# Editing a nanobody against a Lacimicrobium pullulanase

The starting design is a 126-residue nanobody that sits against a pullulanase from Lacimicrobium, using both its CDR loops and its framework. All structures and effects on binding come from computational prediction, and none has been measured.

Target (possibly a single domain): MKNLFRKTSQLLLLLSVAACSSLPQVITPVSPPDELYLRGVFNWWEAEESFRLYKLSDRLYTAETELIADGQPYDFRIADADWSKGANCGYQDKEADEVIRLNRSVNADCSSINNNFKFTPRETGIYQFFIDFNDVQSPTVKIRRKK

Starting design: QVQLVESGGGLVQAGGSLRLSCAVSGRTSSIAYDGWFRQAPGKEREFVAGINVNSGRTYVADSAKGRFTISRDNAKNSVYLQMDSLKPEDTALYYCAAQLLRKSRDSDPPTPIIYWGQGTQVTVSS

Predicted structure:
């Protein structure tokens, strides 16, 4: 009885895995996403229009926000409103890319989840966030202090 | 002035449940979000869950998805965190928070402003 029930449960699991595994492979974007927002602690992960990134050049996007320096990190992502695969960007390598320091580029992964960036400002002020799709398969993220 | 008062913390065994409550007074129409952060000794403050006051849309941090549920009672100006399947790693001081959505001119960067409660301790014993 348990063996038959286990076989039936394994069949249901296989059907679930088969359905998930039949989804498309990794999609390599030809061009950058046309809709991106800063989404994080500073706006409670909403796709707020005031946090929408705008184009500085063909593959370089930026947005600005004031951040309060209280010694705690701002976790964030750069993503569209729907969290779409290919437009939902966090760190590529946890040890190299999760913690962003001012003026230092890190690598992004725009097709994975649970990989938020962290930034801890040392001073309260206006910070400018960049994402650069010059290599669309390996975009980079950088933060600079504007004032 | 905006004031936030947490309650419902305490000691619970692993696998147990707690419900945190936060009474919000002095709310202005510019406050857009209510929610919860936590901080354990020697660790960074961590976003736990938030709710958009107007739309009811919620966001729950990855560490709490499937276990914690945020809700709001508009009539009472209260926000709740239902915590199920608690783990020792959930032990922390839990802060209620409300975020003011500051209106900015089109050319100005936004300024997020957060109001904090005093915190309520949650301790999960193994």
């Amino acid at each position: 009885m348990k063996n038959l029930f286990r076989k039936t449960s394994q069949l249901l699991l296989l059907l679930s895995v088969a359905a998930c595994s039949s989804l498309p492979q990794v999609i390599t974007p030809v061009s950058p996403p046309d809709e991106l927002y800063l989404r994080g602690v500073f706006n409670w992960w909403e796709a707020e229009e005031s946090f929408r990134l705008y184009k500085l050049s063909d593959r370089l996007y930026t947005a600005e926000t004031e951040l309060i320096a209280d010694g705690q990190p701002y976790d964030f992502r750069i993503a569209d409103a729907d969290w779409s695969k290919g437009a939902n960007c966090g760190y590529q390598d946890k040890e190299a890319d999760e913690v962003i320091r001012l003026n230092r580029s890190v690598n992004a992964d725009c097709s994975s989840i649970n990989n938020n960036f962290k930034f801890t400002p040392r001073e309260t002020g206006i910070y400018q966030f960049f994402i650069d799709f010059n290599d669309v398969q390996s975009p980079t993220v950088k933060i600079r202090r504007k004032k | 002035q905006v004031q936030l008062v947490e309650s419902g913390g305490g000691l619970v065994q692993a696998g147990g449940s707690l419900r945190l409550s936060c009474a919000v007074s002095g709310r202005t129409s510019s406050i857009a979000y209510d929610g919860w952060f936590r901080q354990a000794p020697g660790k960074e403050r961590e976003f736990v869950a938030g709710i958009n006051v107007n739309s009811g849309r919620t966001y729950v941090a990855d560490s709490a998805k499937g276990r914690f549920t945020i809700s709001r009672d508009n009539a009472k100006n209260s926000v709740y965190l239902q915590m199920d399947s608690l783990k020792p790693e959930d032990t922390a001081l839990y802060y209620c928070a409300a975020q003011l959505l500051r209106k900015s001119r089109d050319s100005d960067p936004p300024t997020p402003i957060i109001y904090w409660g005093q915190g309520t301790q949650v301790t999960v014993s193994s």

Numbering is sequential along each chain, with no antibody scheme applied. Binder Y33, F37, F47, A97 and Q99 surround target W44 on an exposed loop, while CDR2 engages target W45 and E46. CDR3 residues 109–112 run along the target strand carrying E64–E66. Each mutant is made from, and compared with, the working design, meaning the best so far.

## D34L and P109V

Binder D34 in CDR1 grazes target W44, and P109 in CDR3 packs against target E64, T65 and I126. Predicted binding is improved, and this mutant becomes the working design.

Both new residues keep the old contacts, although binder T111 loses a hydrogen bond to target E66. Valine may suit the strand, or removing a charge near W44 may help; the contacts do not decide.

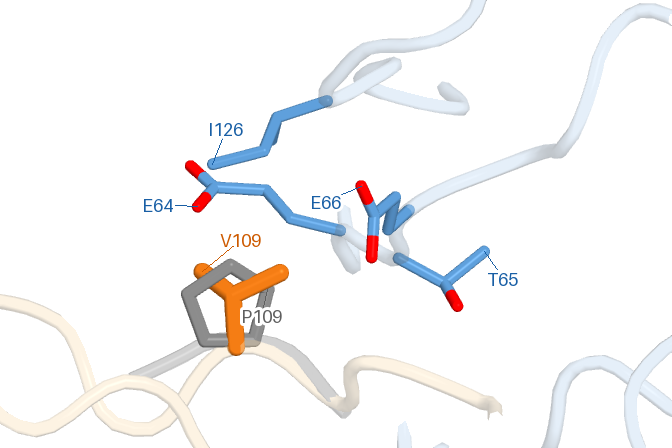
P109V beside target E64, T65, E66 and I126, with the old side chain gray, the new one orange and target residues blue. Here and below, any dashes link polar atoms that lie close in one sampled model; the text counts only contacts that most of the models share.

## A32K and T111V

Binder A32 in CDR1 has no steady target contact, and T111 in CDR3 only brushes target E66. The pair is predicted to strengthen binding and is carried forward.

K32 forms a salt bridge with target E48, and V111 packs against E66. A positive charge beside this acidic loop is a plausible source of the gain, though neither edit is tested alone.

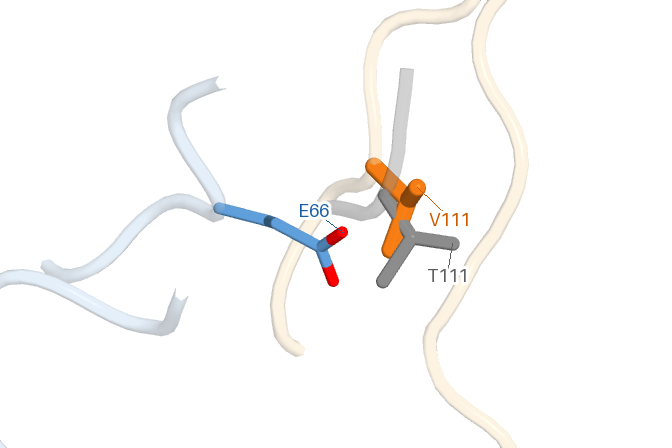
T111V beside target E66.

## N52H and P112N

Binder N52 in CDR2 hydrogen-bonds to target E46, and P112 in CDR3 rests on target F42. Predicted binding is greatly reduced, so both edits are discarded.

H52 packs on E46 but hydrogen-bonds to target E48 instead. N112 makes only glancing contacts, and neighboring P110 loses its backbone hydrogen bond to target T65. Either disturbance could be responsible.

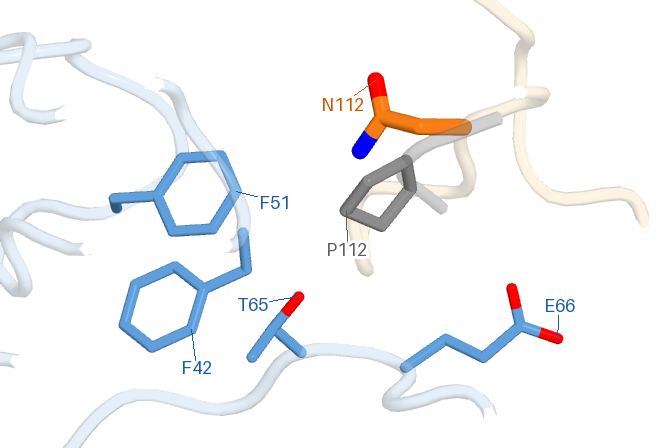
P112N with target F42, F51, T65 and E66.

## Q99N and L101G

In CDR3, Q99 packs on target W44 and hydrogen-bonds to it and to the F42 backbone, while L101 lies against target E48 and F51. The edits are predicted to be roughly neutral and are not kept.

N99 loses the bond to W44 and G101 loses steady contact, but binder L34 and I114 gain contacts with W44, which may compensate.

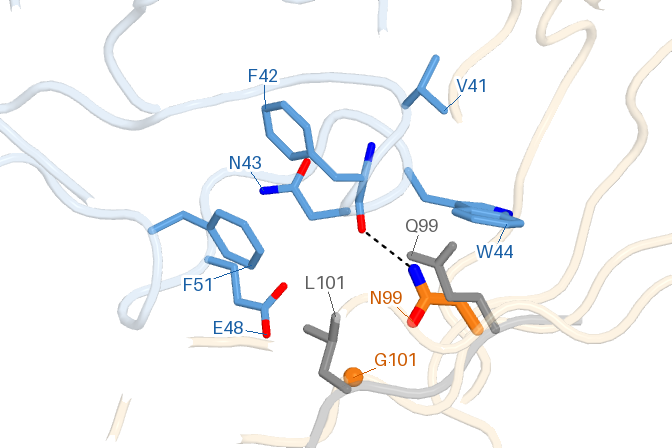
Q99N and L101G with target V41, F42, N43, W44, E48 and F51.

## G50Y, N52H and V109I

In CDR2, G50 lightly touches target W44 and N52 bonds to target E46; V109 in CDR3 packs on target E64, T65 and I126. This mutant is far inferior by the score and is dropped.

The model cannot place it confidently. Tyrosine may crowd W44, and N52H recurs from an earlier large loss, but the cause is unresolved.

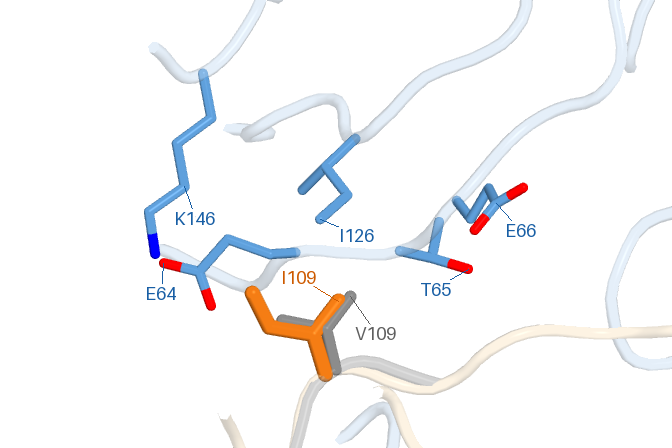
V109I with target E64, T65, E66, I126 and K146.

## L34F and Y59V

Binder L34 skims target W44, and Y59 in CDR2 packs against target W45 and W83. The combination is predicted to impair binding severely, and the working design stands.

F34 still only skims W44, while V59 no longer reaches W83. Binder N52 and Q99 also lose hydrogen bonds to target E46 and W44. Valine is probably too small to span both tryptophans, though F34 may contribute.

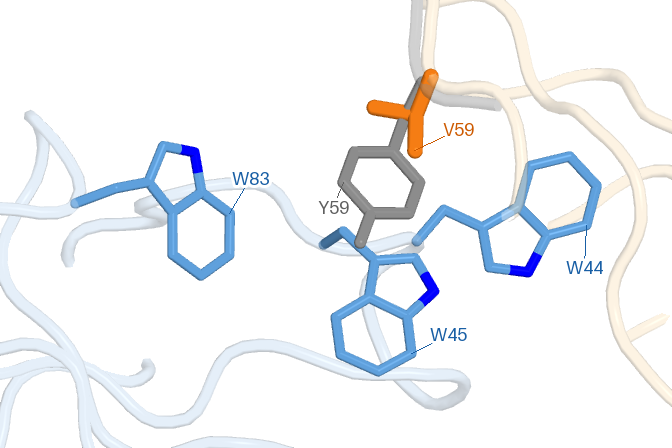
Y59V with target W44, W45 and W83.

## L101V and P112G

These CDR3 edits replace L101, which contacts target E48 and F51, and P112, which contacts target F42. Predicted binding is essentially unchanged, and neither is adopted.

V101 has no steady partner, and G112 only grazes target E66 and I68. The original packing at both positions appears dispensable.

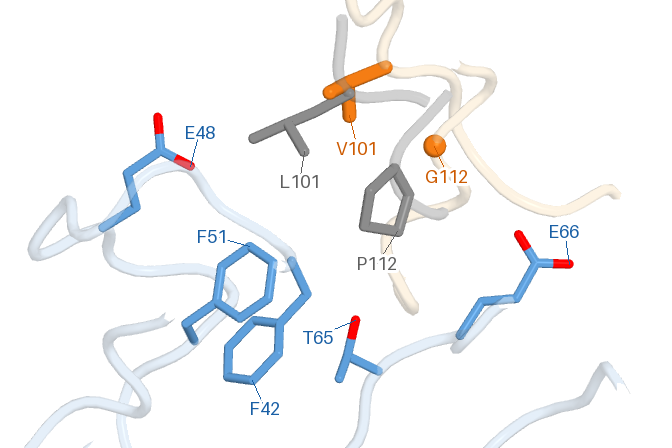
P112G and L101V with target F42, E48, F51, T65 and E66.

## Y59F and P110T

Binder Y59 covers target W45 and W83. P110 in CDR3 packs on target S50, F51 and T65, and its backbone hydrogen-bonds to T65 and the E66 backbone. The mutant is predicted to weaken binding and is set aside.

F59 retains both tryptophans, whereas T110 keeps only F51 and the E66 bond. Losing proline's shape and rigidity is therefore the likelier cause.

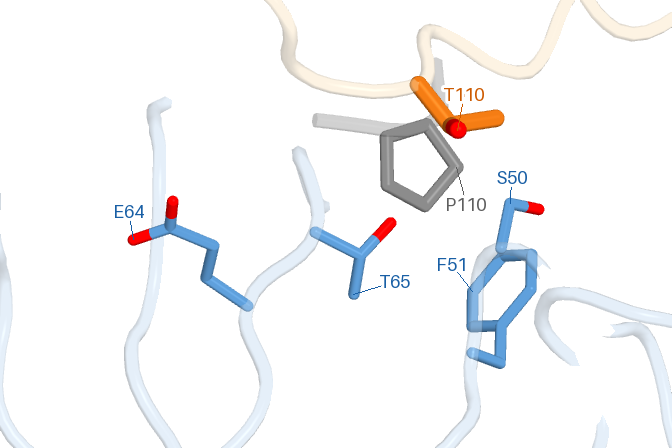
P110T with target S50, F51, E64 and T65.

## N54R, Q99D and D106T

Neither N54 in CDR2 nor D106 in CDR3 touches the target steadily; Q99 contacts target W44 and the F42 backbone. Together the edits are predicted to be beneficial, and all three enter the working design.

D99 keeps the packing and hydrogen bond with W44 but gives up F42. Binder L101 gains contact with target N43, and P112 with target I68. R54 and T106 remain out of steady contact, so the gain has no clear source, although a more positive binder may suit the acidic site.

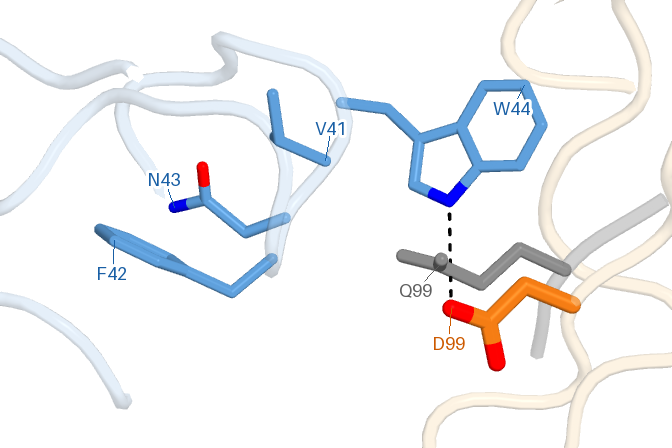
Q99D with target V41, F42, N43 and W44.

## G35T and P110T

Binder G35 in CDR1 sits at the edge of target W44, and P110 holds the target strand at T65 and E66. Predicted binding is sharply reduced, and the mutant is rejected.

No reliable pose emerges. P110T earlier accompanied a milder loss, so a side chain at 35 may add to the damage by crowding W44.

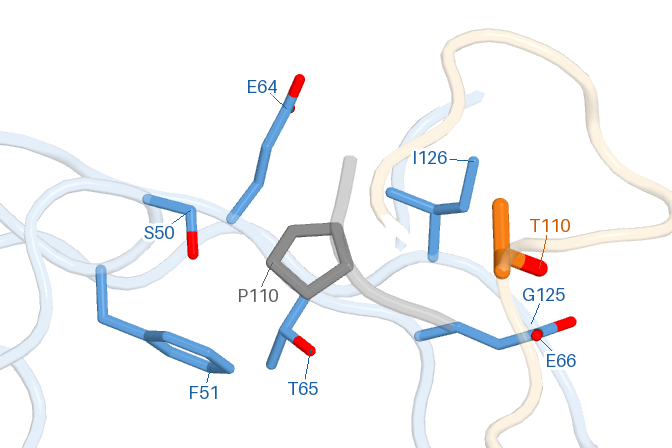
P110T, overlaid on the working design's pose, with target S50, F51, E64, T65, E66, G125 and I126.

## G35E and A97I

Binder G35 is in faint contact with target W44, and A97 at the base of CDR3 packs against it. The pair is predicted to be strongly deleterious and is not retained.

The binder's placement becomes uncertain. Both edits enlarge small residues and plausibly fill space that the tryptophan needs.

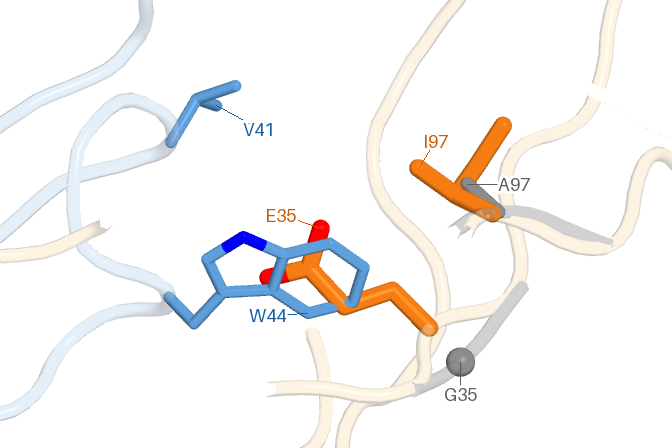
G35E and A97I, overlaid on the working design's pose, with target V41 and W44.

## Y33I and A97L

Binder Y33 in CDR1 packs on target N43, W44 and E46 and hydrogen-bonds to E46; A97 also meets W44. By the score, this mutant is much inferior, leaving the working design in place.

It has no dependable modelled position. Isoleucine lacks tyrosine's ring and hydroxyl, and leucine may obstruct W44.

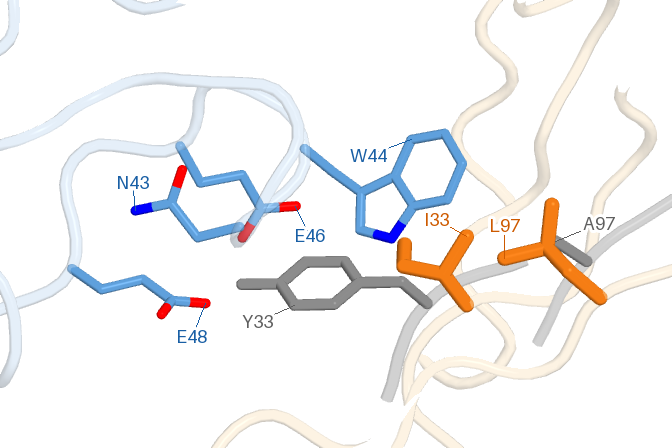
Y33I and A97L with target N43, W44, E46 and E48.

## L101R and V111R

In CDR3, L101 now packs on target N43 and F51, while V111 is only marginally in contact with target E66. Predicted binding is about the same, so the arginines are not carried forward.

R101 keeps F51 and hydrogen-bonds to the target F42 backbone, while R111 forms no salt bridge with E66. Extra positive charge alone seems insufficient here.

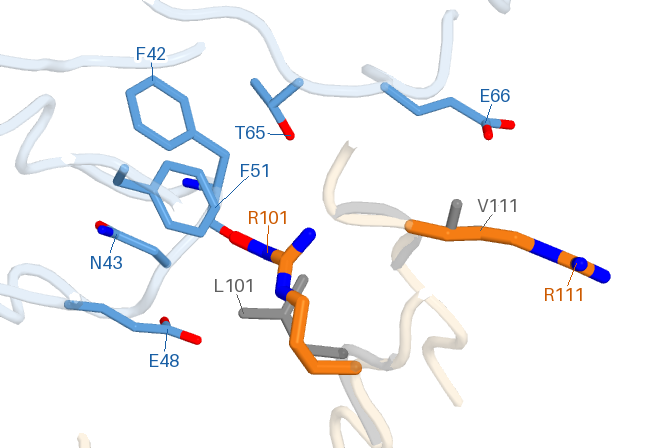
L101R and V111R with target F42, N43, E48, F51, T65 and E66.

## R57D, D99L and P110H

Binder R57 in CDR2 forms a salt bridge with target E46, D99 bonds to target W44, and P110 packs on target S50, F51 and T65. These edits are predicted to weaken binding substantially and are discarded.

D57 places a negative charge near E46, and L99 packs on W44 without the hydrogen bond. H110 keeps its backbone bonds but loses packing on F51 and T65. Charge repulsion is a likely contributor among several.

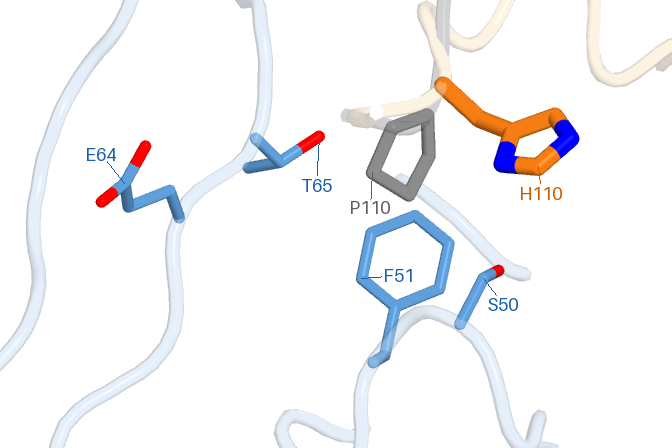
P110H with target S50, F51, E64 and T65.

## D99Y and P112L

Binder D99 packs on and bonds to target W44, and P112 now lies against target E66 and I68. Predicted binding is heavily reduced, and the working design is kept.

The model finds no convincing arrangement. Both replacements are bulkier, and tyrosine in particular may not fit beside W44.

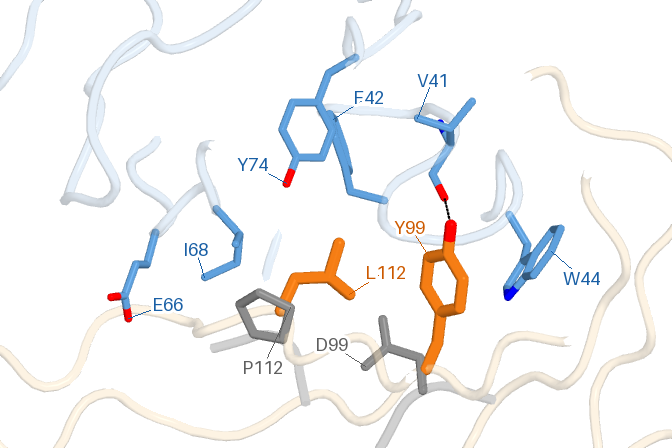
D99Y and P112L with target V41, F42, W44, E66, I68 and Y74.

## Y33G and Y59S

Binder Y33 covers target N43, W44 and E46, and Y59 covers target W45 and W83. The mutant is predicted to be highly deleterious and is dropped.

Its pose cannot be assigned with confidence. Removing both rings probably strips away much of the packing around the target's tryptophans.

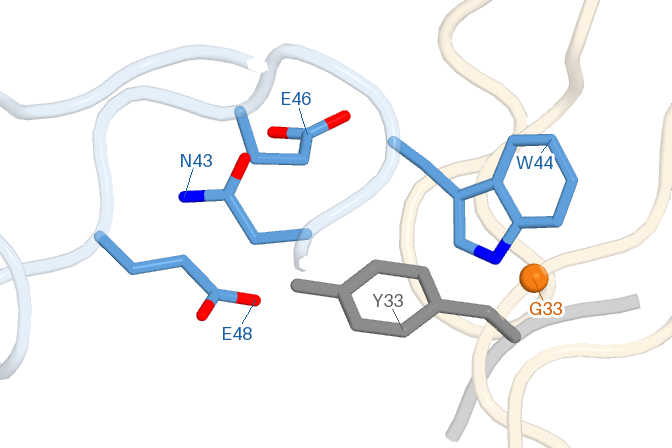
Y33G with target N43, W44, E46 and E48.

## The final design

The best design carries A32K, D34L, N54R, Q99D, D106T, P109V and T111V. Its predicted binding is greatly improved over the start, and its interface is modelled with confidence.

Final design: QVQLVESGGGLVQAGGSLRLSCAVSGRTSSIKYLGWFRQAPGKEREFVAGINVRSGRTYVADSAKGRFTISRDNAKNSVYLQMDSLKPEDTALYYCAADLLRKSRTSDVPVPIIYWGQGTQVTVSS

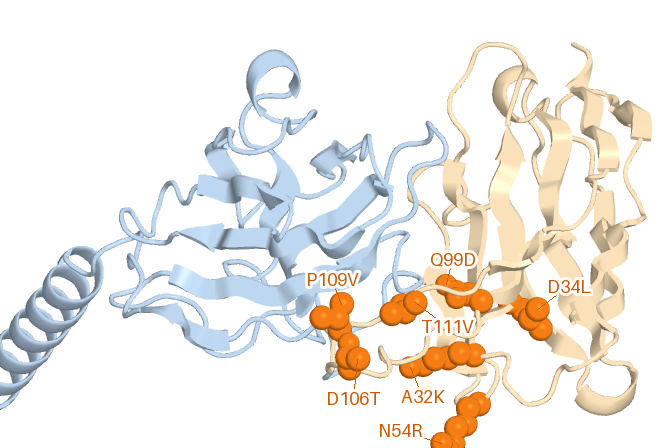
The final complex, with the target pale blue, the binder pale orange and side chains that differ from the start as orange spheres.

## What the target wants

The predictions favor a binder built around target W44 and W45, although grouped edits leave individual contributions uncertain. They favor aromatic rings at binder 33 and 59, small residues at 35, 50 and 97, and a compact polar residue at 99. Near the acidic target E46 and E48, they favor K32, N52 and R57. Along the target strand, they favor P110 flanked by valines, while 101 and 111 tolerate some variety.

The framework contacts are never edited: binder F37 and F47 pack on target W44, and binder E44 and R45 form salt bridges with target K118 and D70.

The predictions argue against adding bulk at 35, 50, 97 or 99, removing either tyrosine ring, placing histidine at 52 or an acid at 57, and replacing P110.